User: An aspartate on the endoribonuclease YbeY from Paenarthrobacter aurescens has a tyrosine, a phenylalanine and an arginine of a 76-residue minibinder gathered around it. What else forms this site?

Target: MSIEVNNESGVVVDEAQLVTLSRFIFERLYIHPQAELSILLVDEPAMEKLHIELMDEPGATDVLSVPMDELTPGTPEKPTPQGMLGDIAICPQVAEVQARNAGHPTQDEMLLLTTHGILHLLGFDHAEPEEKEEMFGLQRELLSEFLGKDAPMETMQ

Starting binder: NLKKIKAKMNEKEKRDFKRAQYATYRFFRAQMKNGVNSPAFKEKTIDELFEEFLKKEVKDPKDRKIFLKYFKFFFN

The predicted pose of the binder on its target:
């Protein structure tokens, strides 16, 4: 399978929905359907170790991404070739806290974080205001379409 | 931000950076398949785990040094 989810977090997550969402995003952004993506769900201690030791930041974070081929969205005329997007690590325990604070289900937060991670692998960023508007706008558009309703509010800054 | 980092590099540095990115990706995939709950992951620093990976997978000591230098740049 070109899209894999491995759950080591100890939290029950609808993993099939993460795969379906990822394929939906690939289709909408003209990414090759066989492009590779790996999603790992980790618990808080593992994410804290990753966040501290790899990024020099305290505490568990919600999502961490590792791009490989640095693929970018295609167009209908020029689809993105087959390749390796990269890896995403998500902490469902952190997602649960963020979802509660935002007033939506944890699974909606998991969808937000998966979308966010995929867009980072595709070269989007939100360090600058214009980048932020572009990235979060696309994120909302993709999630609204996938869910058939208004997207959950972004929790990442 | 990989674009901003690479903008400051010459062509040799960009090639080395890309090779380091690939080594980091291979390490991360291998480490995640072994599991983040393993005793090794819990007991060793990620630097130590990456150094062990490099000793097994990369023959040239100069390459190991370059890959270790760039290792943490790829996490976002």
């Amino acid at each position: 399978m070109s899209i894999e989810v491995n759950n080591e977090s100890g939290v029950v997550v609808d993993e099939a929905q993460l795969v379906t969402l990822s394929r939906f995003i690939f289709e909408r952004l003209y990414i090759h359907p066989q492009a590779e993506l790996s999603i790992l769900l980790v618990d808080e201690p593992a994410m804290e170790k990753l966040h501290i030791e790899l990024m020099d930041e305290p505490g568990a974070t919600d999502v961490l991404s590792v791009p490989m081929d640095e693929l970018t969205p295609g167009t209908p005329e020029k689809p993105t070739p087959q390749g390796m997007l990269g890896d995403i690590a998500i902490c469902p325990q952190v997602a649960e806290v963020q979802a509660r604070n935002a007033g939506h289900p944890t699974q909606d937060e998991m969808l937000l974080l998966t979308t966010h991670g995929i867009l980072h692998l595709l070269g989007f960023d939100h360090a600058e205001p214009e980048e932020k508007e572009e990235m979060f706008g696309l994120q909302r558009e993709l999630l609204s379409e996938f869910l058939g309703k208004d997207a959950p509010m972004e929790t990442m800054q | 931000n990989l674009k901003k980092i690479k903008a400051k590099m010459n062509e040799k540095e960009k090639r080395d950076f890309k090779r380091a990115q690939y080594a980091t990706y291979r390490f991360f995939r291998a480490q995640m398949k072994n599991g983040v709950n393993s005793p090794a992951f819990k007991e060793k620093t990620i630097d130590e785990l990456f150094e062990e990976f490099l000793k097994k997978e990369v023959k040239d000591p100069k390459d190991r040094k370059i890959f270790l230098k760039y290792f943490k740049f790829f996490f976002n």

Expert: Around that aspartate, D87, the target offers hydrophobic L50, L54 and V66, a stretch from S65 to M68 with accessible backbone, and acidic E8 and E70. All structures here are predicted, and every binding outcome is computed from them rather than measured. Each round makes substitutions in the parent, the best binder so far.

User: Binder Y22 touches target M68, V36 touches E8, V42 and A46, and N37 bonds to E8's backbone. Will Y22->K, V36->T and N37->H let the binder engage more strongly?

Expert: No, less strongly by prediction, so the parent stays. T36 adds a hydrogen bond to target E8 but leaves V42, while K22 and H37 keep the old contacts. Binder F28 shifts from V66 and D87 to L54, which may contribute.

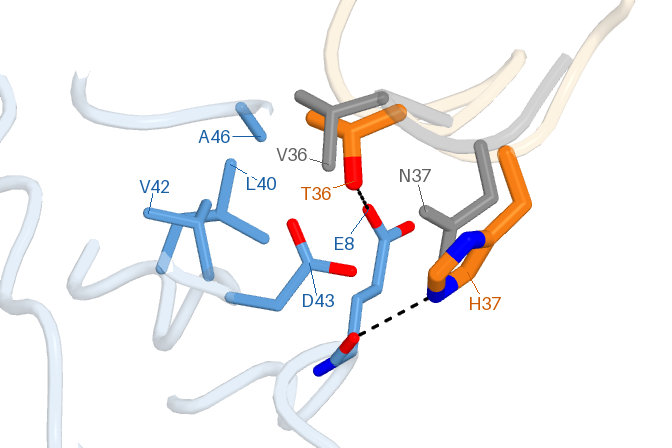
V36->T and N37->H near target E8, V42 and A46, with old side chains gray, new ones orange and target residues blue. These views use one predicted model apiece and draw its polar contacts as dashes; the text goes by what most predictions agree on, which may be fewer bonds.

User: Binder F28 rests on target V66 and D87, and F71 on L54. With F28->R and F71->V, does the binder hold on any differently?

Expert: Yes, it is predicted to lose much of its hold, and the pair is dropped. The pose changes, with R28 pairing with target E53 and V71 lacking a steady contact. Removing both aromatic rings probably leaves the hydrophobic patch poorly covered.

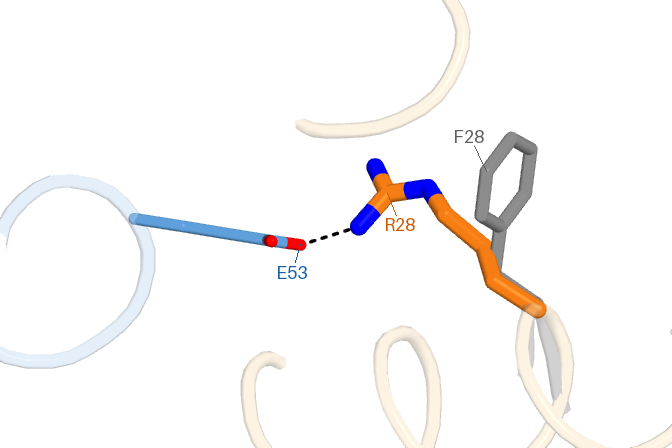
F28->R near target E53, with the old binder laid onto the new pose.

User: If F28->W and V36->T were made, at those same sites by target D87 and E8, would binding suffer?

Expert: No, predicted binding improves, and this becomes the parent. W28 keeps target V66 and D87, reaches L50 and hydrogen-bonds to D87, as binder Y25 now does too. T36 again bonds to E8. Tryptophan's larger ring and NH donor plausibly suit a hydrophobic patch beside an acid, though neither substitution is tested alone.

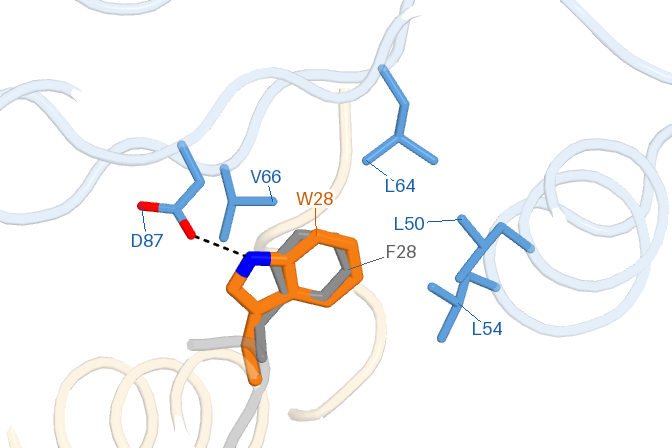
F28->W among target L50, V66 and D87.

User: Binder K4 pairs with target E131, Q21 bonds to the backbone of P67 and M68, and I46 nestles among K49, L50, E53 and L54. Tell me whether the K4->Y, Q21->M, I46->E variant gains or loses affinity.

Expert: It loses a great deal of predicted affinity and is discarded. No reliable pose emerges, so its contacts are unknown. Putting glutamate against the target's leucines and acidic E53 is one plausible cause.

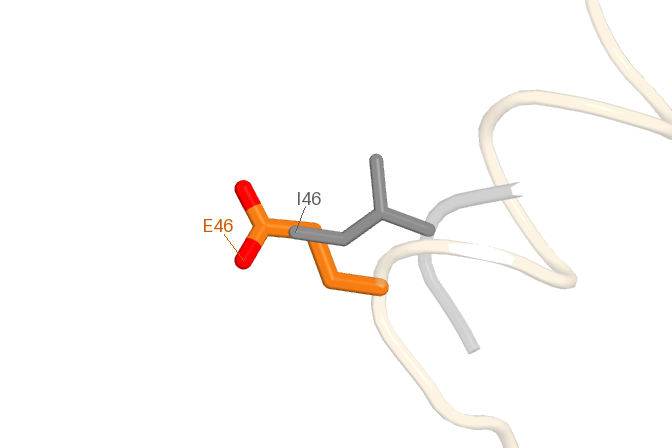
I46->E, with the old binder laid onto the new pose and no target residue near enough to draw.

User: Binder K3 and L68 have no lasting target contact, while N76 bonds through its backbone to S65. Could you check whether K3->R, L68->K and N76->L give the target a stronger partner?

Expert: Yes, a stronger predicted partner, and the new parent. L76 keeps a backbone bond to target S65 and leans on P67, which binder L2 now reaches too. R3 grazes T72 and G123, and K68 stays uninvolved. Nonpolar cover for the proline may explain the gain.

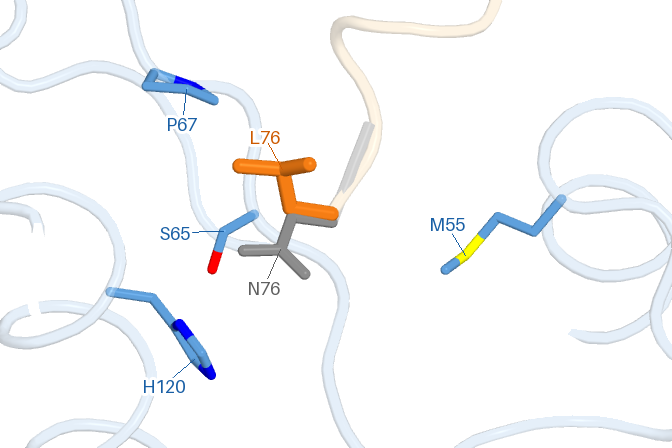
N76->L near target S65, P67 and H120.

User: Binder K6 pairs with target E70, T36 contacts E8 and A46, and L76 meets S65 and P67. Is the binder improved by K6->R, T36->V and L76->N?

Expert: It appears not; predicted binding is about the same, and the parent stays. R6 preserves the salt bridge and V36 regains target V42. N76 gives up P67 but bonds to H120, so gains and losses may cancel.

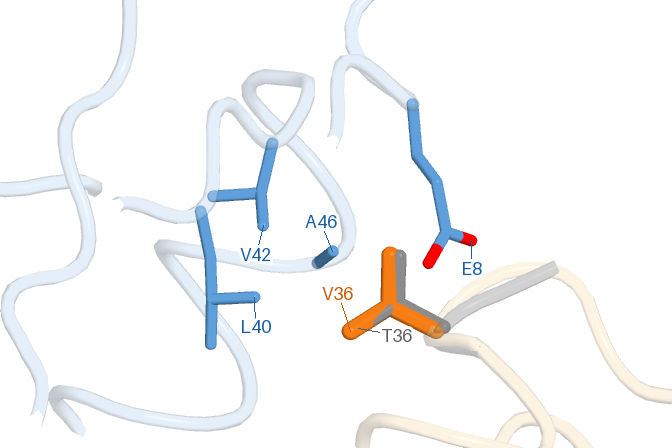
T36->V near target E8, V42 and A46.

User: Binder Y25 lies on target M68, G86 and D87, Q21 bonds to P67 and M68, and I46 sits against the helix bearing L50. Will Q21->K, Y25->A and I46->R let the binder engage more strongly?

Expert: No, far less strongly in the prediction, so none is kept. The pose is too uncertain to read contacts from. Losing the tyrosine ring could matter, as could again placing a charge at binder position 46.

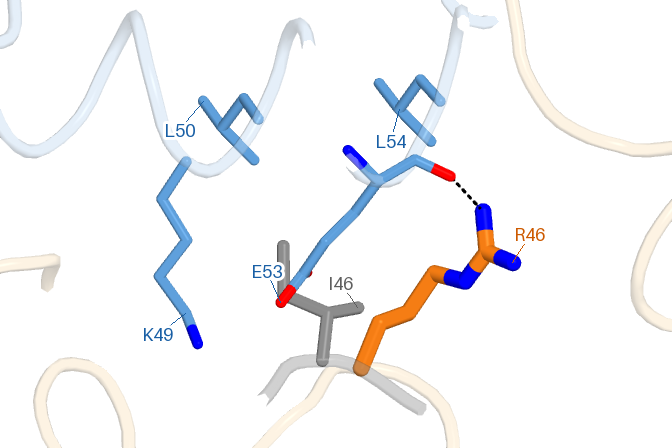
I46->R with target K49, L50, E53 and L54.

User: Binder F41 presses against target A46, K49 and L50, while N1 brushes G123 and D125, and T45 brushes K49 and E53. Do N1->S, F41->R and T45->N change the hold?

Expert: Yes, the modelled hold is far weaker, and the parent stays. R41 leaves those helix contacts for a salt bridge with target D43, S1 bonds to D125, and N45 remains marginal. The new polar contacts probably cannot replace the ring's packing.

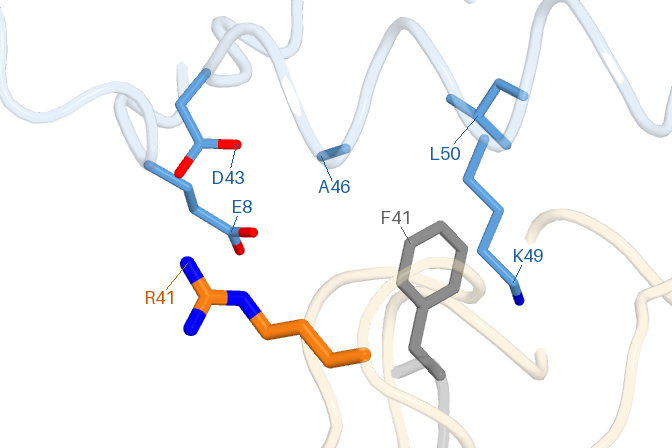
F41->R near target D43, A46, K49 and L50.

User: Binder Y22 rests on target M68, and Q31 has no regular partner. If Y22->K and Q31->L were made, would binding suffer?

Expert: No, computed binding improves slightly, and both carry forward. K22 still touches target M68, L31 makes no steady contact, and binder Y25 picks up M84. The contacts explain little here. Y22->K also appears in the weaker opening variant, so it earns no credit alone.

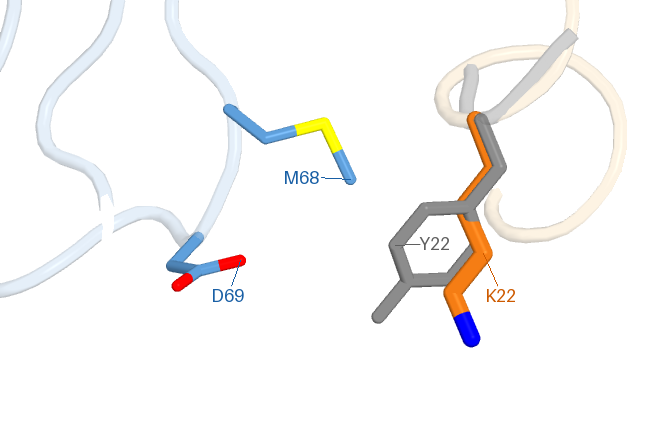
Y22->K beside target M68 and D69.

User: Binder N1 skims target D125, and K6 forms a salt bridge with E70. Tell me whether N1->S with K6->E gains or loses affinity.

Expert: Neither; predicted affinity is essentially unchanged, and the parent stays. E6 now sits near the like charge of target E70, while S1 bonds to D125 and binder R3 moves onto E70. The bridge may be dispensable, or these contacts may compensate.

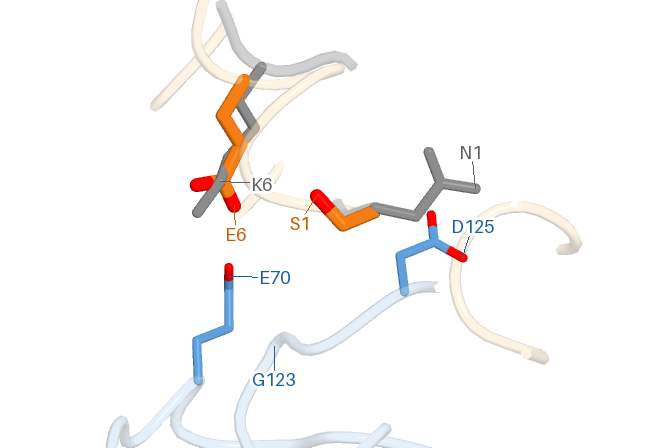
N1->S and K6->E with target E70, G123 and D125.

User: Binder R3 bonds to the target backbone at G123, and Q21 at P67 and M68. Could you check whether R3->N and Q21->W make a stronger partner?

Expert: No, an equivalent one by prediction, which is not adopted. N3 loses contact, while W21 keeps the P67 bond and spreads over target P67, M68 and E70. Added packing may offset the lost hydrogen bonds.

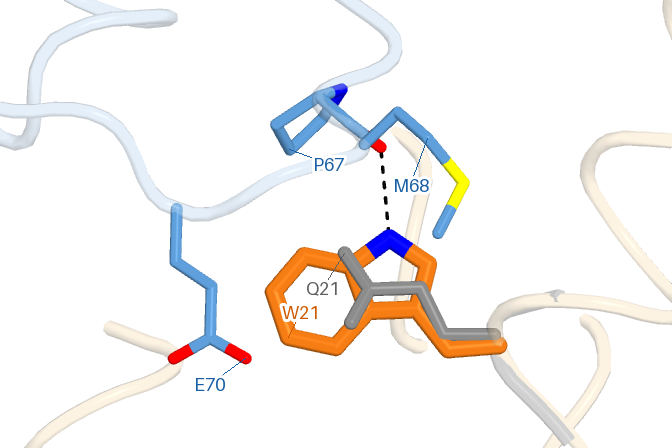
Q21->W by target P67, M68 and E70.

User: Binder L2 touches target P67 and E70, and L76 touches P67 while bonding to S65. Is the binder improved by L2->R and L76->N?

Expert: It appears not; predicted binding worsens, so both leucines stay. R2 only grazes target L54, and N76 keeps just the S65 backbone bond. Uncovering P67 may hurt, but the earlier neutral L76->N variant loses that packing too. The difference may lie in R2, or in the absence here of the bond to H120.

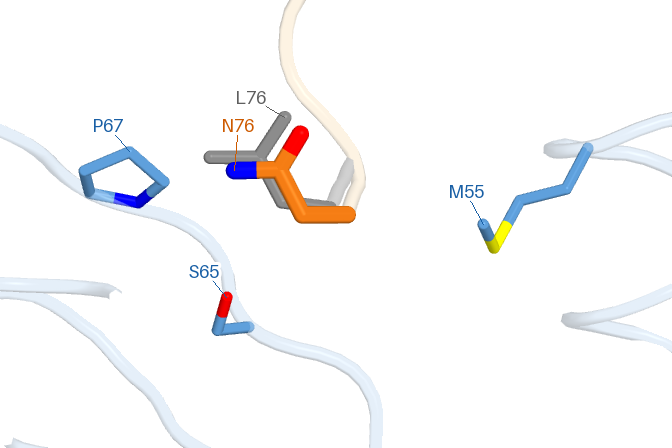
L76->N near target M55, S65 and P67.

User: Binder N1 lightly meets target D125, and K4 pairs with E131. Will N1->K and K4->E let the binder engage more strongly?

Expert: No, about as strongly in the model, and the parent stays. K1 remains at the fringe of target D125, and E4 sits near the like-charged E131. That salt bridge seems to contribute little.

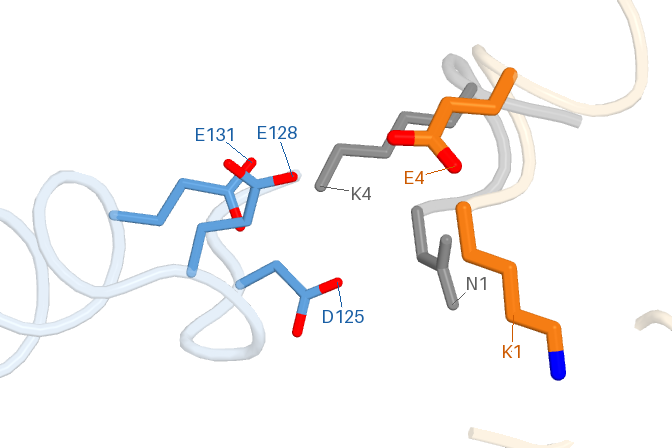
K4->E and N1->K near target D125, E128 and E131.

User: Binder R29 forms a salt bridge with target D87, and F74 just reaches S65, V66 and P67. With R29->I and F74->Q, does the binder hold on any differently?

Expert: Yes, its predicted hold falls sharply, and neither is kept. I29 loses contact with the target. Q74 bonds to P67's backbone, while binder Q21 trades its backbone partners for E70. Losing the charge beside D87 is a likely cause, though F74 might also support the binder's fold.

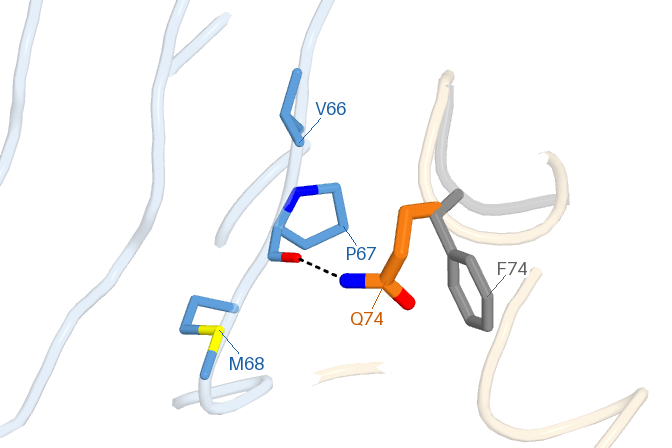
F74->Q near target V66, P67 and M68.

User: Which design comes out best, and what does this target want?

Expert: The best carries K3->R, Y22->K, F28->W, Q31->L, V36->T, L68->K and N76->L, and is predicted to bind far better than the start.

Final binder: NLRKIKAKMNEKEKRDFKRAQKATYRFWRALMKNGTNSPAFKEKTIDELFEEFLKKEVKDPKDRKIFKKYFKFFFL

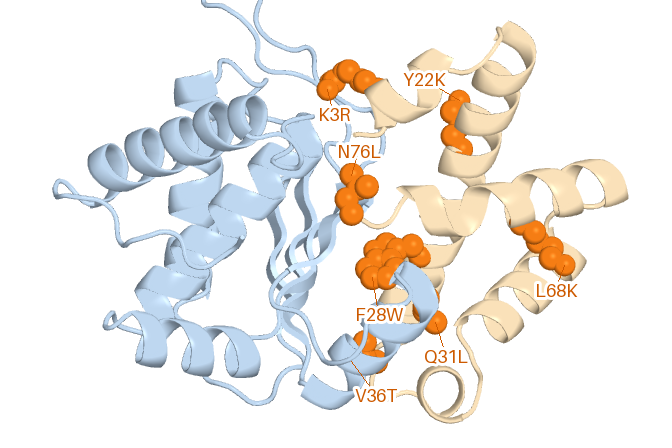
The final complex, with the target pale blue, the binder pale orange and side chains that differ from the start as orange spheres.

The predictions favor surrounding target D87 with hydrogen-bonding aromatics, binder Y25 and W28, and a positive charge, R29. They favor hydrophobic side chains at binder positions 41, 46, 71 and 75 against the target helix from A46 to L54. Along target S65 to M68, the best design combines backbone hydrogen bonds with packing from binder L2 and L76, although asparagine at 76 and tryptophan at 21 are each tolerated in one combination.

They disfavor variants that put charges at binder positions 28, 41 or 46, or remove Y25 or R29, whereas variants reversing the charge at 4 or 6 fare about the same. Because every round combines substitutions, these preferences for individual positions remain inferences.